# Shaping a minibinder for ribosomal protein bL27

An arginine on a loop of the target sits paired with two of the binder's aspartates, a charged landmark beside a largely nonpolar patch of strands. The target is large ribosomal subunit protein bL27 from Pseudomonadota, and the binder has 75 residues.

Target sequence: MGVKAYGNELIPAGSIIVRQRGTKFHAGDNVGMGKDHTLFAKIDGYVEFKTKGALNRKTVSIRPYTGSEE

Starting binder: SLYGYEYAALIITIEDGKVVVRLFFMDKKGKVALRTVSAPKTDLELIYRKVRLYIKDPEDVEDIMRNVEKLVANQ

Modelled complex:
């Protein structure tokens, strides 16, 4: 089976998040937009994709990794 | 194959001298599938080959590789 479920993957700050044609992601928590409209992670953390609101908006956020959580 | 899924998002990082490319796919219900490939950042041809295992549209491959090259150049 070649499909792998979304998991607890840490990504470092500065990681490039590229939205692709037909799928528009809005910048959520801890995601910035560069001058070329490319999204990037502002902090180290876990990637979260959410669909929210009456307009069915797809949002990408980074949940902080603090090291103090268990 | 990823029947019912479309390529939706890309996350690229440089980790310990390697380019790590995370390919996110979504089905109609919003379920997410992930494919991750990596190679030394000095071997962009290998990344290209691995990306093509999962991404069939040449324009998507070209866009992914453009972003990989940009990230590597900023190191």
């Amino acid at each position: 089976m070649g499909v792998k479920a979304y998991g607890n993957e840490l990504i470092p700050a500065g990681s490039i998040i590229v939205r692709q044609r037909g799928t528009k992601f809005h910048a959520g928590d801890n995601v910035g937009m560069g001058k070329d409209h490319t999204l990037f992670a502002k902090i180290d953390g876990y990637v979260e994709f959410k669909t929210k609101g009456a307009l069915n908006r797809k949002t990408v956020s980074i949940r902080p990794y603090t090291g103090s959580e268990e | 194959s990823l029947y019912g899924y479309e390529y939706a998002a890309l996350i690229i990082t440089i980790e310990d001298g390697k380019v790590v490319v995370r390919l996110f796919f979504m089905d109609k219900k919003g379920k997410v599938a992930l494919r991750t490939v990596s190679a030394p950042k000095t071997d962009l041809e290998l990344i290209y080959r691995k990306v093509r295992l999962y991404i069939k549209d040449p324009e998507d491959v070209e866009d992914i590789m453009r972003n990989v090259e940009k990230l590597v150049a900023n190191q």

All structures and outcomes here are computed, not measured, so real binding may differ. Each step makes one swap in the parent sequence, meaning the best design so far. Swaps are always in the binder, and target residues are marked as such.

## The first strand

Problem 1. Binder Ile11, on a strand that pairs with the target's backbone, nestles against target Ile11, Ile17 and Val47. How does Ile11Asp stack up against the parent sequence?

Solution. It is predicted to fall far behind and is dropped. No reliable bound arrangement emerges, probably because burying a charge among nonpolar side chains is costly.

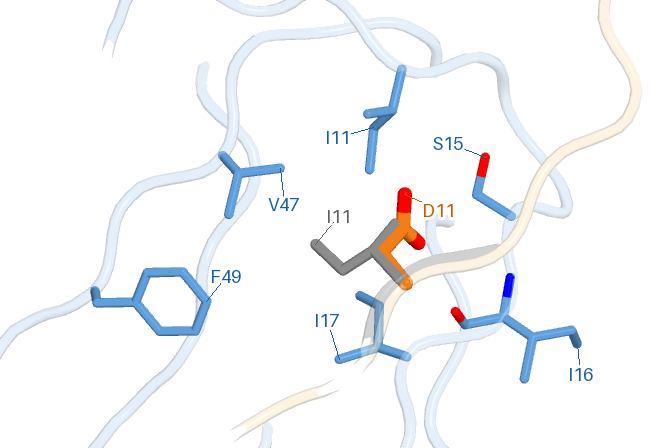
Ile11Asp is overlaid on the parent's pose, with the old side chain gray, the new one orange, and target residues including Ile11, Ile17 and Val47 blue. Each close-up shows one of several predicted models, with close polar atoms joined by dashes; the discussion ignores those that don't recur across predictions.

Problem 2. Binder Thr13 rests on target Pro12 and Ser15. Is binding preserved with Thr13Ser?

Solution. Predicted binding is preserved and improved, so the swap is kept. Serine touches the same partners, while binder Glu15 gains target Pro12 and binder Arg35 leaves target Val3. These contacts do not clearly explain the gain.

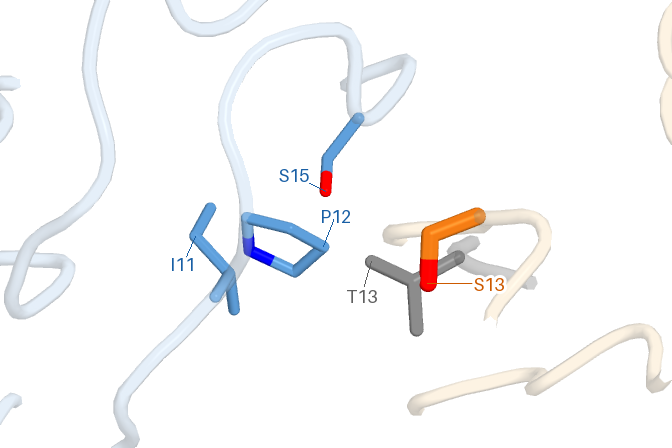
Thr13Ser is shown with target Ile11, Pro12 and Ser15.

Problem 3. Binder Ala9 touches target Phe25 and Phe49. What does Ala9Leu do to affinity?

Solution. It raises predicted affinity and joins the parent sequence. Leucine keeps both rings and reaches target Ile17, although binder Leu10 loses its packing against target Val18. The longer side chain likely fills space that alanine leaves empty.

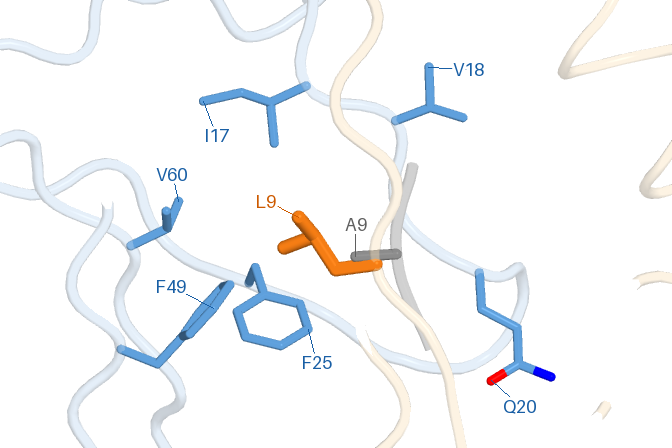
Ala9Leu appears among target Ile17, Phe25, Phe49 and Val60.

## The sheet and its nonpolar face

Problem 4. Binder Phe24, on the second strand, lies against target Glu9, Val47 and Phe49. True or false: Phe24Ala would boost affinity.

Solution. False; computed affinity drops steeply, and phenylalanine stays. Alanine touches only target Tyr6. Binder Leu9 gains target Arg19, but binder Ile11, Arg22 and Leu34 lose contacts, suggesting that the ring also steadies its neighbours.

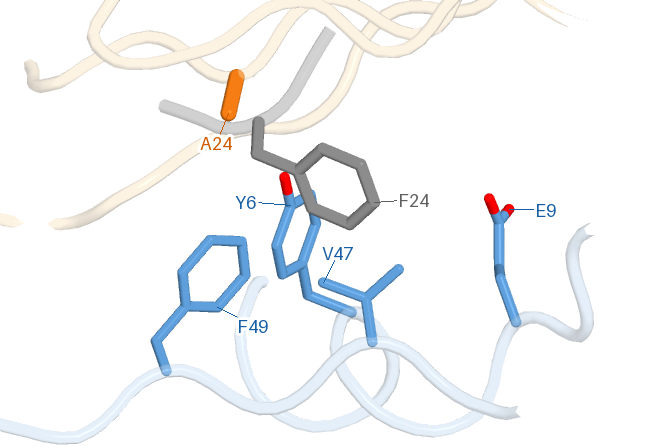
Phe24Ala is shown with target Tyr6, Glu9, Val47 and Phe49.

Problem 5. Binder Tyr7, early in the first strand, leans on target Thr23 and Lys58. How does Tyr7Pro compare with the parent sequence?

Solution. It comes out ahead in the prediction and is carried forward. Proline only grazes target Gln20 and Thr23, while binder Leu10 gains target Gln20. Proline's restricted backbone may help set the strand's shape.

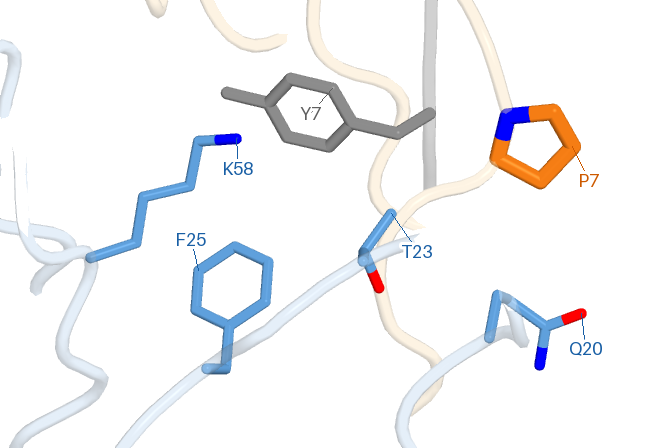
Tyr7Pro appears beside target Gln20, Thr23, Phe25 and Lys58.

Problem 6. Binder Leu9 now contacts target Ile17, Phe25, Phe49 and Val60. Is binding preserved with Leu9Trp?

Solution. No, modelled binding is greatly reduced, and leucine stays. Tryptophan keeps the two rings but loses target Ile17 and Val60, and binder Met26 loses target Phe25. It is probably too bulky to sit where leucine does.

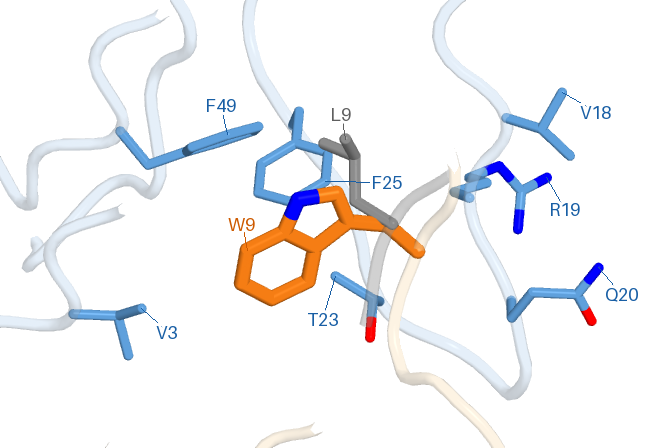
Leu9Trp is shown with target Val18, Gln20, Phe25 and Phe49.

Problem 7. Binder Ile11 still meets target Ile11, Ile17 and Val47. What does Ile11Glu do to affinity?

Solution. It sharply lowers predicted affinity and is discarded. The binder cannot be placed with confidence. Although longer than aspartate, glutamate presumably brings the same unwelcome charge into a nonpolar patch.

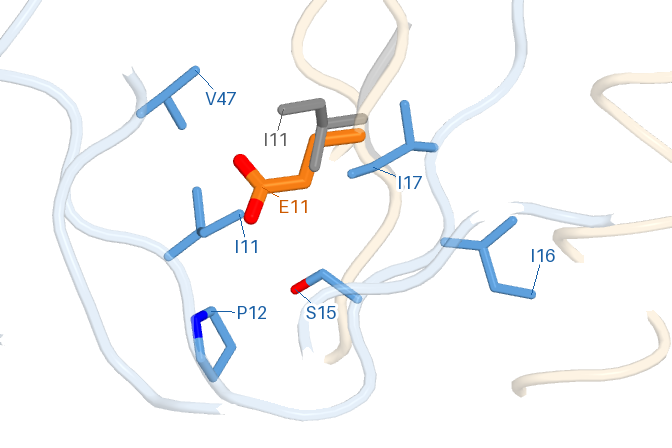
Ile11Glu is overlaid on the parent's pose near target Ile11, Ile17 and Val47.

Problem 8. Binder Leu10 makes a backbone hydrogen bond with target Val18 and touches target Gln20. True or false: Leu10Arg would boost affinity.

Solution. False; expected affinity stays about level, and the parent sequence stands. Arginine keeps both contacts, and it and binder Asp60 each add a hydrogen bond to target Gln20. Such bonds may do little more than replace bonds to water.

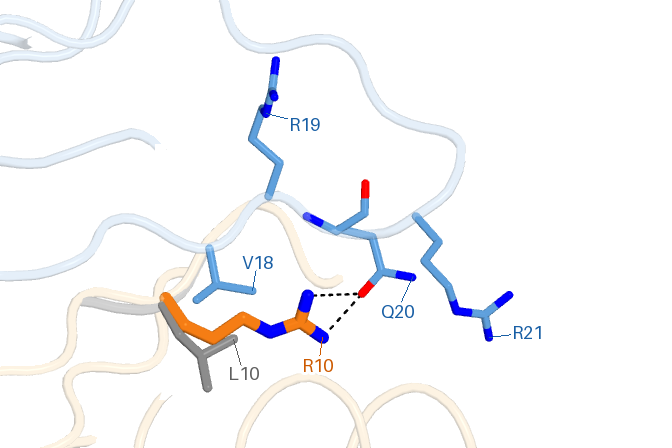
Leu10Arg appears alongside target Val18, Arg19, Gln20 and Arg21.

Problem 9. Binder Val32, on the third strand, touches target Tyr6 and Phe49. How does Val32Met stack up against the parent sequence?

Solution. It is roughly level in predicted binding and is not adopted. Methionine retains only target Phe49, so this position seems to allow some change in packing.

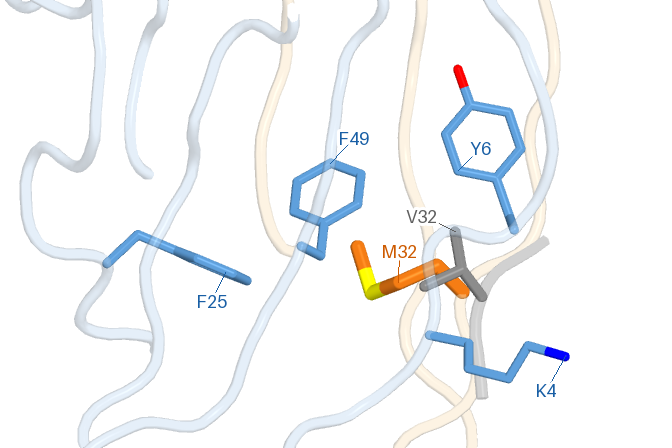
Val32Met is shown with target Lys4, Tyr6, Phe25 and Phe49.

Problem 10. Binder Leu9 sits among target Ile17, Phe25, Phe49 and Val60. Is binding preserved with Leu9Ser?

Solution. No, it is predicted to be much weaker, so leucine remains. Serine touches both rings and hydrogen-bonds to the backbone of target Val18, but misses target Ile17 and Val60. The polar bond apparently cannot repay the lost nonpolar packing.

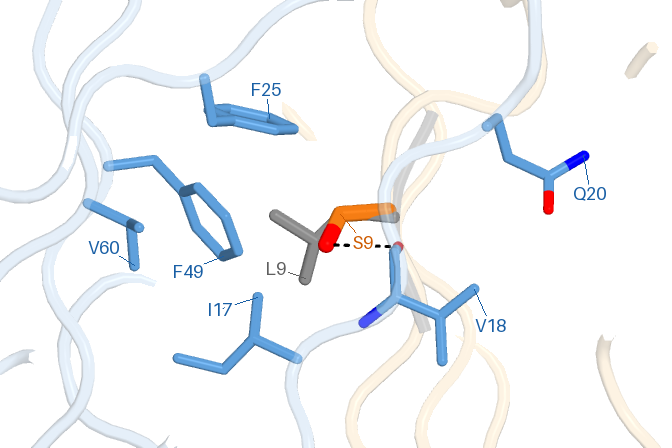
Leu9Ser appears among target Ile17, Val18, Phe25, Phe49 and Val60.

## The paired strands and the second helix

Problem 11. The side chain of binder Leu10 rests against target Gln20. What does Leu10Trp do to affinity?

Solution. It leaves computed affinity essentially unchanged and is not kept. Tryptophan preserves leucine's contacts and adds packing against target Val18, but extra surface here seems to count for little.

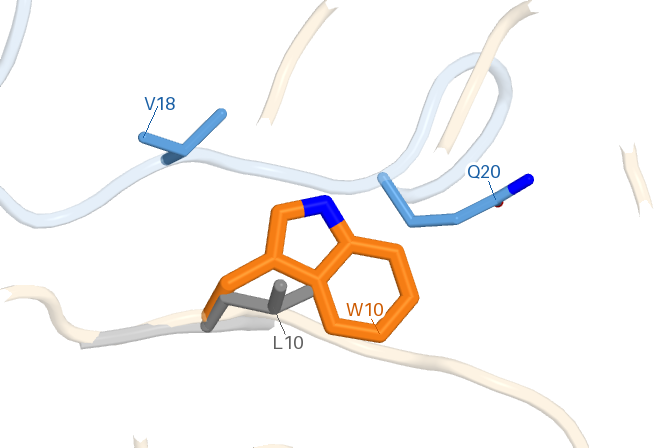
Leu10Trp is shown with target Val18 and Gln20.

Problem 12. Binder Leu71, on the second helix, touches target Ile16. True or false: Leu71Met would boost affinity.

Solution. False; modelled affinity holds about steady, and leucine stays. Methionine meets the same residue, plausibly serving as a nonpolar substitute of similar size.

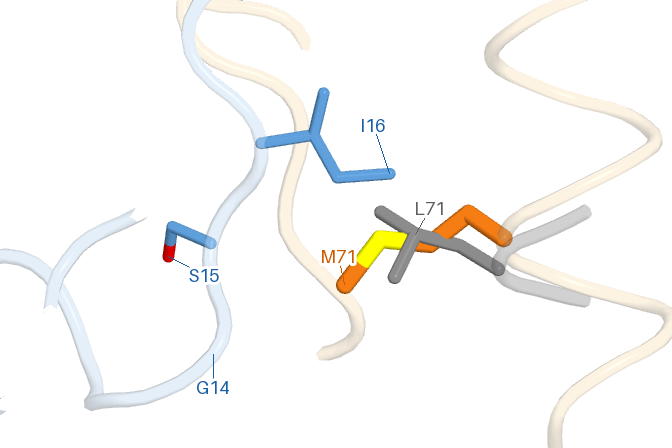
Leu71Met appears beside target Gly14, Ser15 and Ile16.

Problem 13. Binder Leu10 pairs with target Val18 and leans on target Gln20. Is binding preserved with Leu10Ala?

Solution. Yes, predicted binding is essentially preserved, and the parent sequence stands. Alanine loses target Gln20 but keeps the backbone bond, which likely matters more. Binder Asp60 trades its salt bridge with target Arg21 for a hydrogen bond to that residue's backbone.

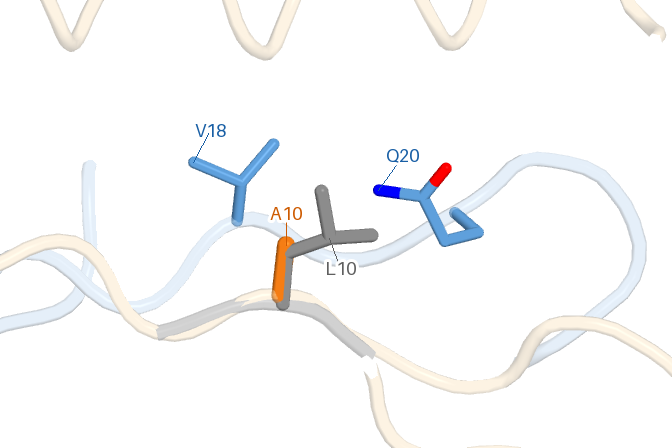
Leu10Ala is shown next to target Val18 and Gln20.

Problem 14. Binder Leu10 has the same partners, target Val18 and Gln20. What happens to binding with Leu10Tyr: is it preserved?

Solution. Yes, computed binding is about the same, and leucine is retained. Tyrosine keeps both contacts and adds packing against target Val18, while binder Asp60 loses its salt bridge to target Arg21. Again the backbone bond appears to be what counts.

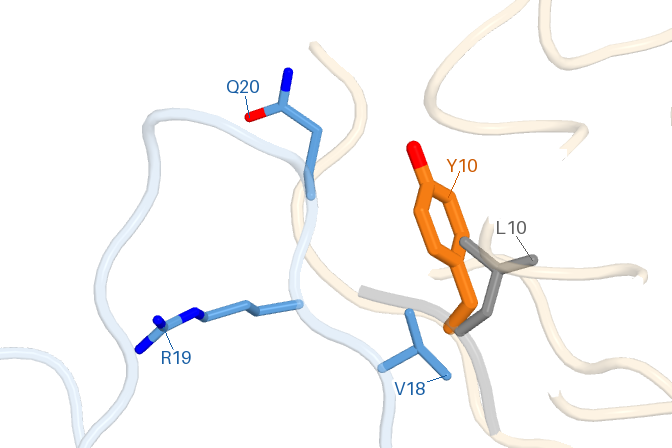
Leu10Tyr appears with target Val18, Arg19 and Gln20.

Problem 15. Binder Ile14, on the first strand, only brushes target Pro12. What does Ile14Arg do to affinity?

Solution. It leaves predicted affinity about where it is and is set aside. Arginine makes the same glancing contact, probably too slight for side-chain chemistry to matter much.

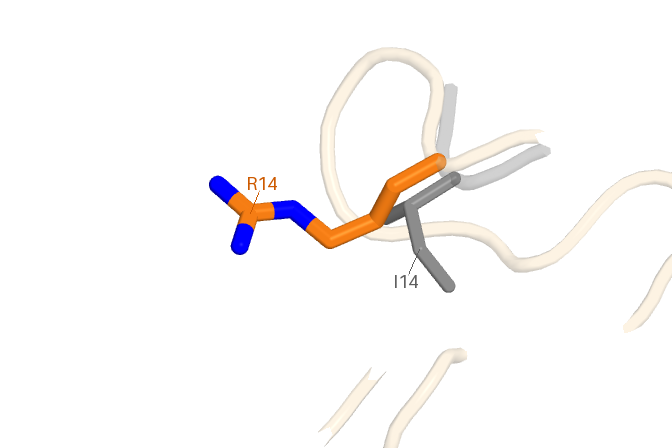
Ile14Arg is shown with no target residue near enough to draw.

Problem 16. Binder Ile11 lies against target Ile11, Ile17 and Val47. True or false: Ile11Trp would boost affinity.

Solution. False; expected affinity falls a long way, and isoleucine stays. The modelled complex is too uncertain to read contacts from. Tryptophan is uncharged and mostly nonpolar, so size or shape is the likely obstacle.

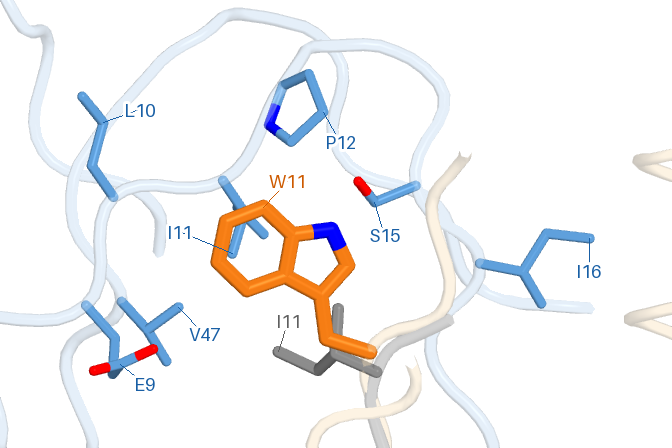
Ile11Trp is overlaid on the parent's pose near target Ile11, Pro12 and Val47.

Problem 17. Binder Lys70, on the second helix, forms a salt bridge with target Asp36. How does Lys70Arg compare with the parent sequence?

Solution. The two are predicted to be roughly level, so lysine remains. Arginine keeps the bridge and adds a hydrogen bond to target Thr38. Either positive side chain seems to serve.

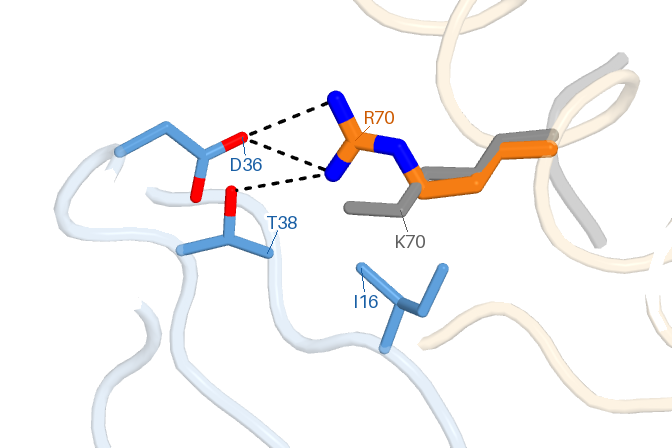
Lys70Arg appears with target Ile16, Asp36 and Thr38.

## The whole interface

The best design carries Tyr7Pro, Ala9Leu and Thr13Ser. Its interface is modelled with confidence, and it is predicted to bind far better than the starting binder.

Final binder: SLYGYEPALLIISIEDGKVVVRLFFMDKKGKVALRTVSAPKTDLELIYRKVRLYIKDPEDVEDIMRNVEKLVANQ

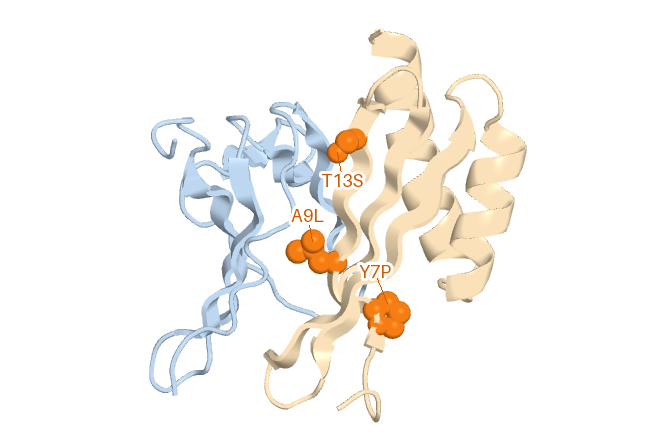
The final complex is shown with the target pale blue, the binder pale orange and the side chains that differ from the start as orange spheres.

The predictions favor a binder strand whose positions 8, 10 and 12 pair, backbone to backbone, with target Gln20, Val18 and Ile16, supported by nonpolar side chains of fitting size. Binder Leu9 fills the space among target Ile17, Phe25, Phe49 and Val60. Binder Ile11 meets target Ile11, Ile17 and Val47, and the ring of binder Phe24 covers target Val47 and Phe49. Flanking these, proline is favored over tyrosine at binder position 7, and serine over threonine at 13.

Around this core, the model pairs binder Asp57, Glu59 and Asp60 with target Arg21, binder Arg22 with target Glu9, and binder Lys70 with target Asp36, although no swap isolates the value of these charges. Binder position 10 accepts small, aromatic and positively charged side chains, and the swaps tried at 14, 32, 70 and 71 change little. The predictions favor avoiding an acidic residue or tryptophan at 11, a small residue or tryptophan at 9, and trimming the ring at 24 down to alanine.